Side-chain swaps in a minibinder against a Defective in cullin neddylation protein

The target was the Defective in cullin neddylation protein from Neocallimastigaceae.

Target sequence: MDFFRSMKNKIPSLREELNDSEIFKKIYRFAFLFGRQETQRSLELDIAIGLWQLLLPNKFKHLELWCDYLQNEYKRAISRDTWNLLLEFVNTVDEKMTNYDADGAWPVLIDNFVEYAKPIINNEN

Starting binder sequence: QNLKEKMELLEYVMPHVLDYLANNGDSPIMKKIMERLNKYRKKLLRKLLDEDFDDEDEDEDEDEDEDEDQ

Predicted complex (target, then binder):
Amino acid sequence: MDFFRSMKNKIPSLREELNDSEIFKKIYRFAFLFGRQETQRSLELDIAIGLWQLLLPNKFKHLELWCDYLQNEYKRAISRDTWNLLLEFVNTVDEKMTNYDADGAWPVLIDNFVEYAKPIINNEN
Amino acid sequence: QNLKEKMELLEYVMPHVLDYLANNGDSPIMKKIMERLNKYRKKLLRKLLDEDFDDEDEDEDEDEDEDEDQ
């Protein structure tokens, strides 16, 4: 039985299926592939931000801060590794980033974001 | 087979983008995303029509061949 054929039969519950972590992960990773230009290996920053705003608004508390950081400080295209690992960050690191392991295998961009974001997050009461 | 999965993912995502556009008004970036979606769809359709389907398309999705540092 085809997994995606089963999903098509449930079209009226599509919004609930987007909350399923397995299906969502496939859709999220697929967005990088269709979002990039055929001649590019990375995803243009404006496209990446648009896709994140489409996919993550109810899943990533700091989505606005992330997008602002990228637009103001980073200003470069997004690699596939960073795209994929951001979802892992969203799923595994808590809202206050207290369990973030700076010695872990995170991309430098995410390390830098956490360093940028923690003072801001800690000052909001 | 991998091409079929990619086509099915496209069919799931298109209504989501269209719904976003309908609810959020004039969004130039979402229109650009829809353009990229449609372009990717054409690419997959060409591959389905031109290529022997048993080629290794499924390796393209999960591995690093698209992440080269040129």

Every structure and binding outcome described here was computed, not measured.

1. The first candidate was E8K, replacing a first-helix glutamate that lay against target F4. With E8K in place, the binder was predicted to roughly match the baseline, so the starting design was kept. The lysine found no lasting partner, but the binder shifted and its P15 met target M7, I11 and L14, perhaps offsetting the loss.

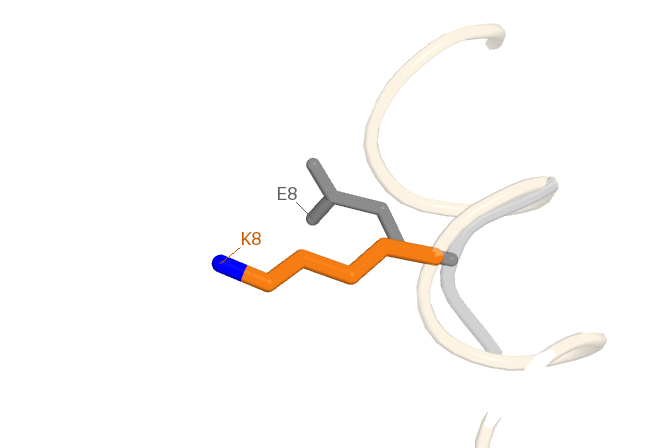
E8K in the scheme of old side chain gray, new one orange and target residues blue, though none of the target is near enough to appear. Dashes in these pictures mark polar contacts in a single prediction; only those that persist from model to model count as bonds in the text.

2. E5Q+R36Y+E68A changed binder E5, salt-bridged to target K26, and E68, which grazed target R41. It also replaced second-helix R36, which paired with target E44, hydrogen-bonded to the target's G35 backbone and rested on its Q37. The variant's predicted affinity sank far below the baseline. No reliable binding arrangement emerged. Removing salt bridges was a plausible cause, but the swaps could not be separated.

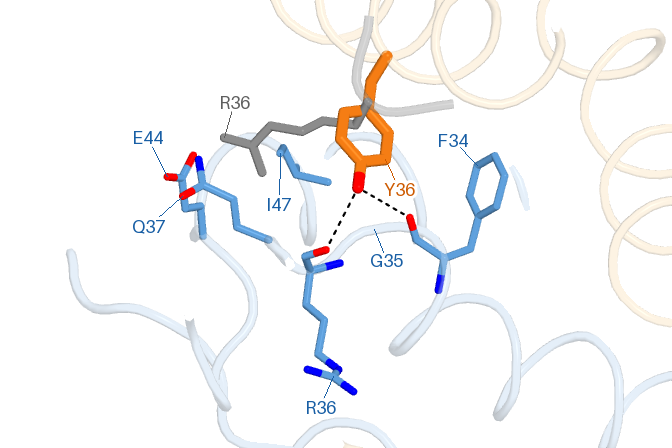
Binder R36Y beside target F34, G35, Q37, E44 and I47.

3. L9W replaced a first-helix leucine nestled against target K26, I27 and F30. Carrying L9W, the modelled complex appeared much less stable than the baseline. The binder could not be placed with confidence, possibly because the rigid indole ring was too large for that space.

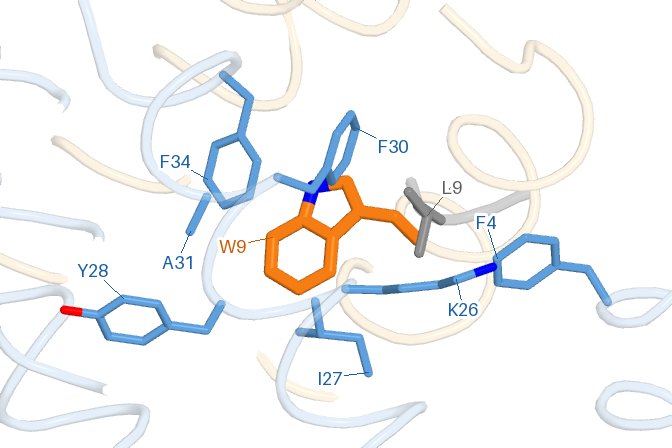
L9W near target K26, I27, F30 and F34.

4. Q1S changed the binder's N-terminal residue, which had no consistent contact with the target. Swapping in Q1S left a stronger predicted binder, and it became the baseline. The serine also stayed clear, but the binder repositioned: V13 moved from target F34 to F30, V17 reached F34 and Y20 reached L55. Binder K6 left target F30, and L9 left target K26. Any benefit was presumably indirect.

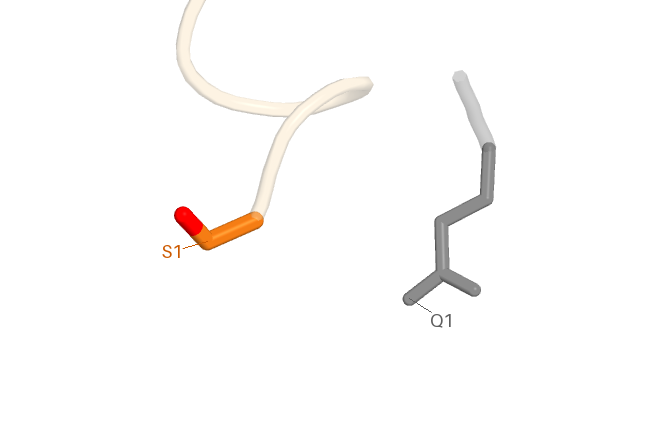
Q1S, with no target residue close enough to draw.

5. R36Y alone replaced the binder arginine that lay along target F34, G35, Q37 and I47, bonding to the G35 backbone and pairing with E44. Due to R36Y, the predicted interaction was severely undermined, and no dependable pose remained. Tyrosine lacks arginine's positive charge and flexible reach, so it probably could not satisfy both the acid and the backbone in this target loop.

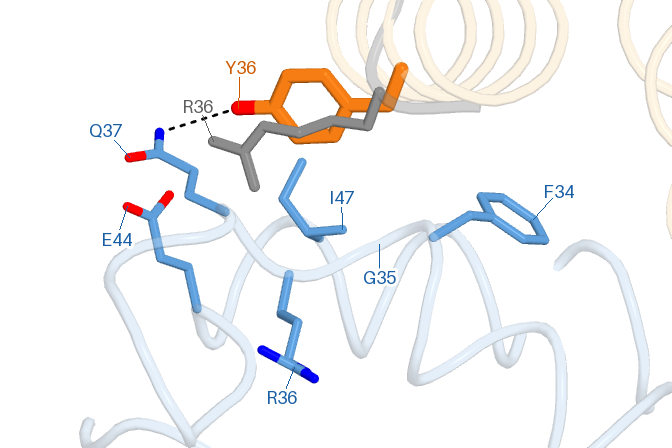
Binder R36Y with target F34, G35, Q37, E44 and I47.

6. Y12N+R36Y+L37I combined that arginine swap with changes to binder Y12, which touched target I23, and L37, which touched target F30 and F34. By the model's reckoning, the variant was a far weaker binder than the baseline. Its placement was uncertain. R36Y alone had done as much, so little could be inferred about the other swaps.

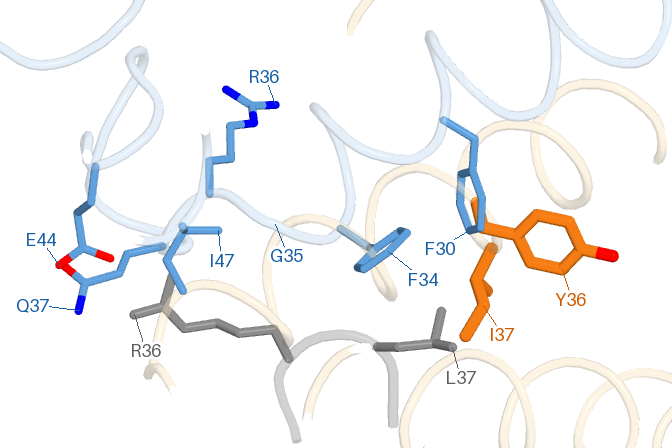
Binder R36Y+L37I near target F30, F34, G35 and E44.

7. Y20I+R36Y+Y40S replaced the same arginine along with binder Y20, which rested on target L54 and L55, and Y40, which lay against target F30, L33 and F34. With these swaps in place, the binder was predicted to underperform the baseline by a wide margin. No trustworthy complex resulted. Serine would cover little of the aromatic patch, but R36Y was again a sufficient explanation.

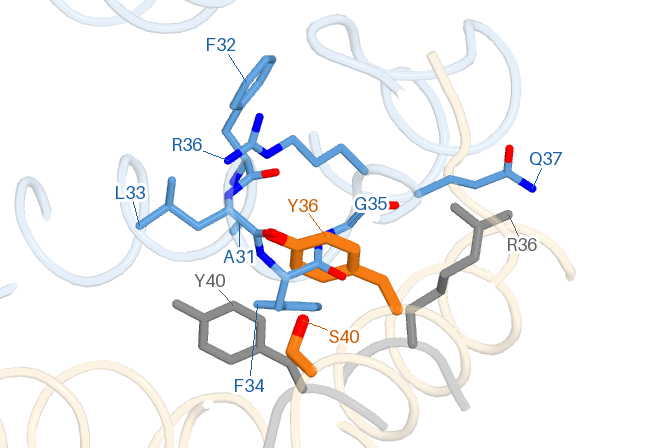
Binder R36Y+Y40S near target L33, F34, G35 and Q37.

8. Y12T replaced the first-helix tyrosine that touched target I23. The variant's computed affinity rose above the baseline, and Y12T was carried forward alongside Q1S. The threonine made no persistent contact, and the binder settled differently. A smaller side chain may have let the helix sit better, though the contacts did not establish this.

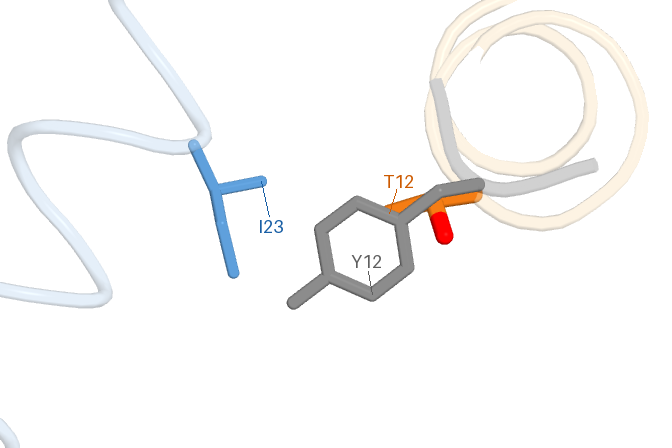
Y12T beside target I23.

9. L9K put a charged residue in place of the leucine, which by then touched only target F30. Carrying L9K, the modelled complex appeared far less stable than the baseline. The lysine still met F30, as binder L10 now did, but binder E8 lost its salt bridge to target K26 and binder R36 lost its packing against target G35. In this arrangement, a positive charge near target K26 may have been unfavorable.

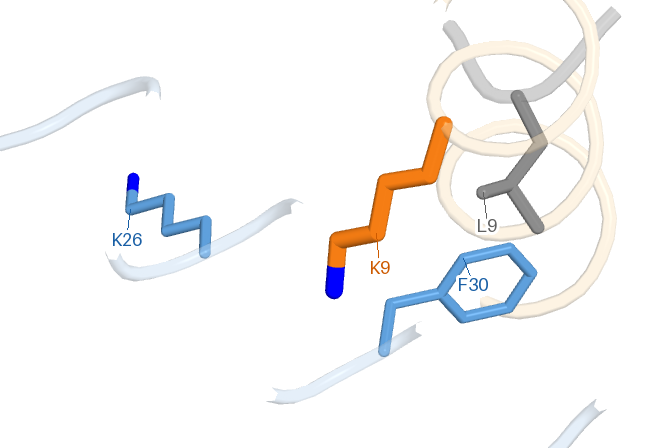
L9K beside target K26 and F30.

10. L9K+N23R+R41E replaced the same leucine at target F30, together with binder N23 and R41, neither of which regularly touched the target. Swapping in this set left a much weaker predicted binder. The model found no convincing way to dock it, and the added swaps evidently did not compensate for L9K.

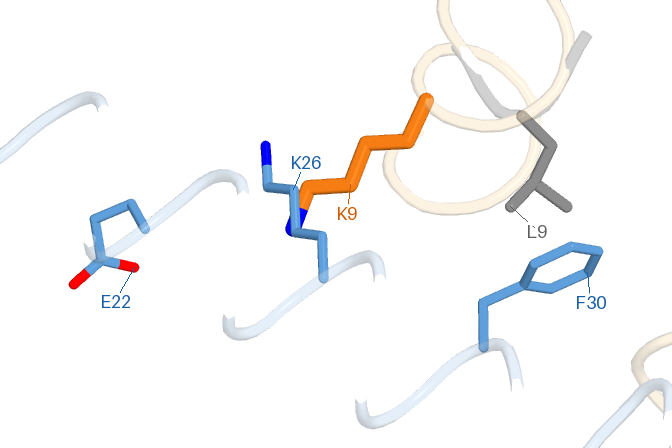
L9K near target E22, K26 and F30.

11. L9K+P15R+H16L changed three first-helix residues: L9 at target F30, P15 with no stable partner, and H16 at target I27. Due to these swaps, the predicted interaction was reinforced, and the variant became the baseline. In a shifted pose, binder K9 lay along target I27, F30 and F34, R15 met target M7, and L16 fitted against target L14, L18 and L54. Binder K6, L10 and T12 gained target F30, F34 and I27, respectively, while E8 lost target K26 and V13 lost target I27. Leucine plausibly suited the nonpolar patch, and removing proline may have regularized the helix, letting lysine's hydrocarbon stem pack usefully. No swap could be credited individually.

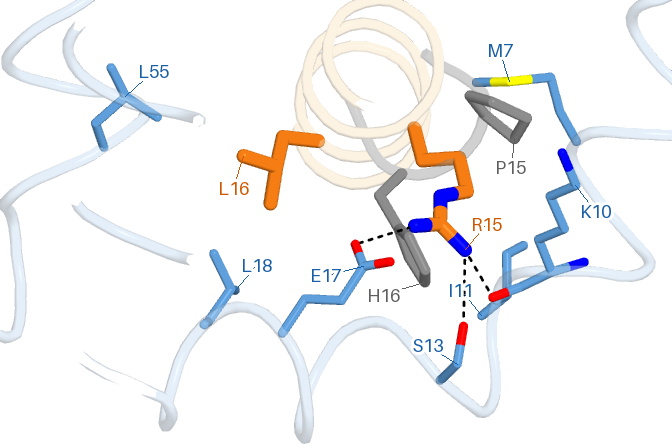
P15R+H16L near target M7, I11, E17, L18 and L55.

12. E60S changed a third-helix glutamate that did not engage the target. By the model's reckoning, the variant was about as good a binder as the baseline, which was retained. The serine was equally uninvolved, suggesting that this charge mattered little.

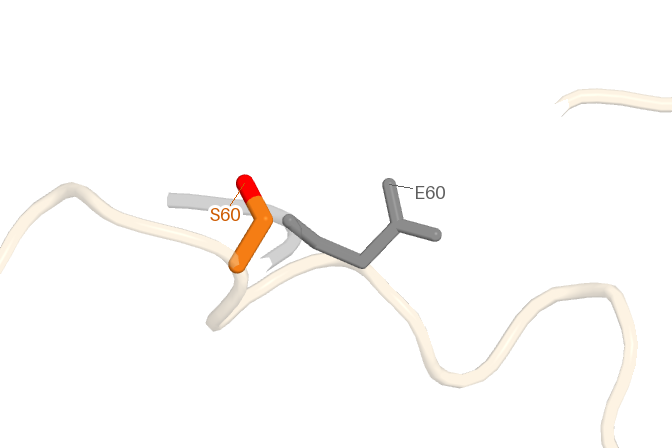
E60S, with no target residue in drawing range.

13. E58S replaced another third-helix glutamate without a regular target partner. With E58S in place, the binder was predicted to perform much like the baseline, and the swap was not kept. Serine added no contact, consistent with a position outside the interface.

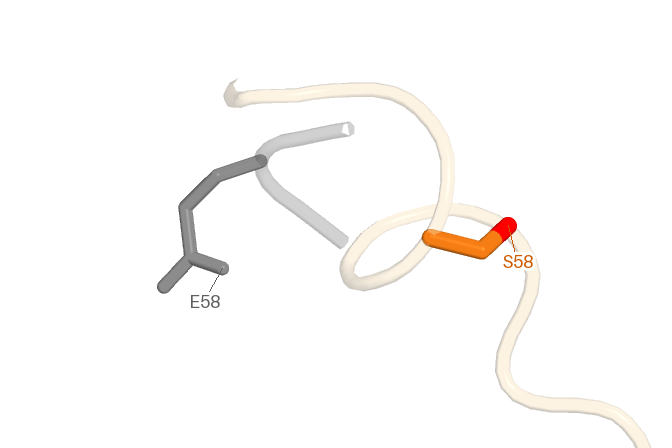
E58S, with no target residue near enough to show.

14. Y20N replaced the first-helix tyrosine resting on target L54. The variant's predicted affinity stayed about level with the baseline, which remained unchanged. Asparagine still reached L54, so the aromatic ring seemed dispensable here.

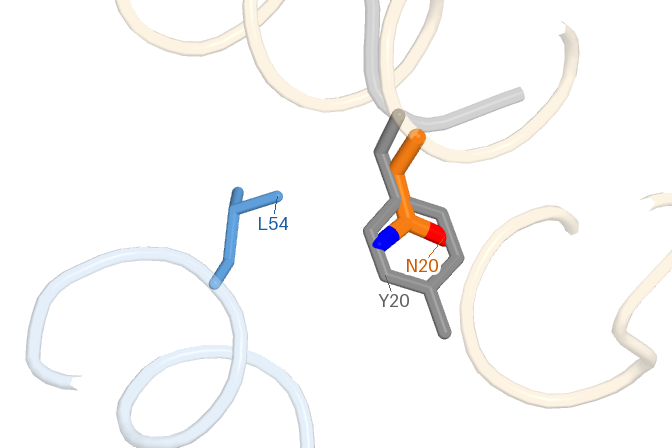
Y20N beside target L54.

15. E11Q+M30P+L37I changed binder E11, which brushed target M7, M30, which sat against target G50 and L54, and L37, which touched target F34. Carrying these swaps, the modelled complex appeared far less stable than the baseline. It had no well-defined pose. Proline lacks the backbone hydrogen needed within a helix and may have distorted the second one, although M30P was never tested alone.

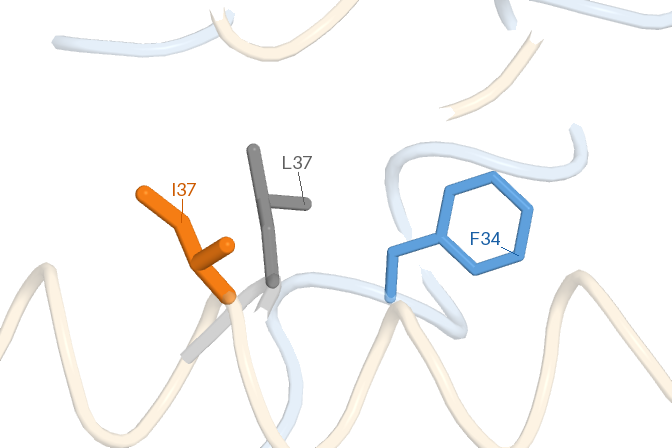
L37I beside target F34.

16. L10F+R15K+D65H changed binder L10 at target F34, R15 at target M7, and D65, which grazed target R29. Swapping in this set left a far weaker predicted binder. The pose moved: binder F10 and Y40 met target F30, K15 met target L14, and H65 had no lasting partner. Binder K6, K9 and L16 lost target F30, F34 and L14, respectively. The larger ring at position 10 may have displaced the first helix, but its effect was not isolated.

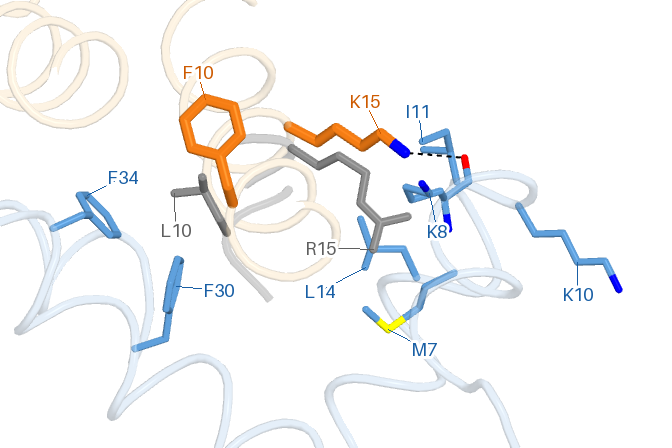
L10F+R15K near target M7, L14, F30 and F34.

17. M14Y+R15H+L37W replaced binder M14 and R15, which brushed and rested on target M7, respectively, and L37 at target F34. Under these swaps, the predicted interaction was essentially undisturbed, and the baseline stood. Binder Y14 lacked a partner, H15 skimmed target K10 and L14, and W37 kept target F34. Binder L10 and Y40 gained target F30 and I29 gained target G50, while K9 lost target F34. Gains and losses may have balanced.

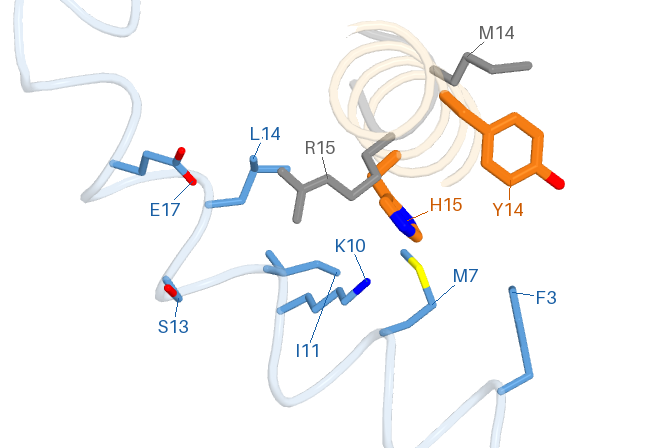
M14Y+R15H near target M7, K10, I11 and L14.

18. I33F+R41E+E62S changed binder I33, seated against target I47, G50 and L51, along with R41 and E62, which made no sustained contact. By the model's reckoning, the variant was a far weaker binder than the baseline. No credible pose was found. Phenylalanine may have overfilled the shallow site at target G50, though the other swaps could have contributed.

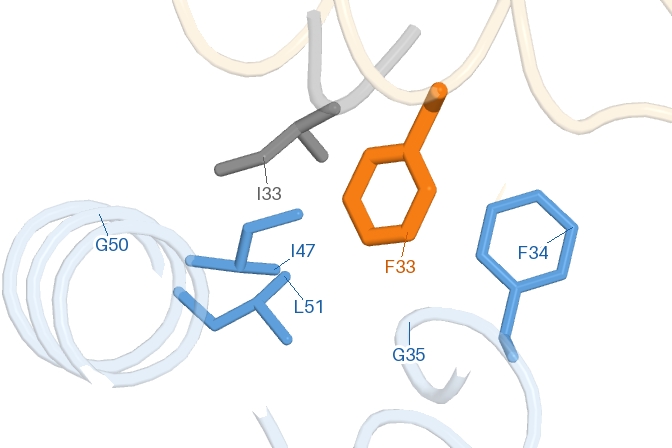
I33F near target F34, I47, G50 and L51.

The best design overall was candidate 11, carrying Q1S+L9K+Y12T+P15R+H16L. It was predicted to bind far better than the starting design, with a confidently modelled interface.

Final binder sequence: SNLKEKMEKLETVMRLVLDYLANNGDSPIMKKIMERLNKYRKKLLRKLLDEDFDDEDEDEDEDEDEDEDQ

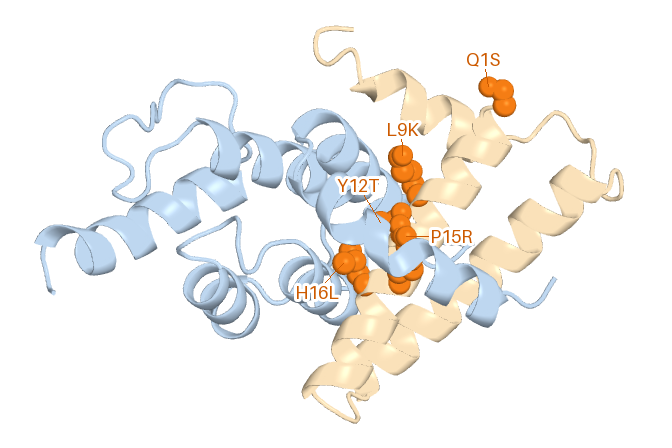
The whole final complex, with the target pale blue, the binder pale orange and side chains that differ from the start as orange spheres.

The predictions favored two helices covering the target's nonpolar surface, with charged pairs at the edges. On the binder's first helix, K6, K9, L10, T12 and V13 covered target I27, F30 and F34, while L16 met target L14, L18 and L54. Binder R15 and L18 lay against target M7. Moderately sized aliphatic groups suited this face, as did the small threonine at position 12. Lysine at position 9 was favored only in company with P15R+H16L.

On the second helix, the clearest requirement was binder R36, whose positive, hydrogen-bonding side chain joined target E44 and the G35 backbone. Nonpolar binder I29, M30 and I33 covered the stretch from target I47 to L54, and L37 and Y40 met target F34. Salt bridges from binder E5 to target K26 and binder K32 to target D46 bordered the interface, though neither was probed by a single swap. Binder positions 20, 58 and 60 tolerated smaller polar residues.

The predictions argued against tyrosine at binder position 36, and against tryptophan or an unaccompanied lysine at position 9. Less certainly, because they appeared only in combinations, they disfavored proline at position 30 and phenylalanine at positions 10 and 33.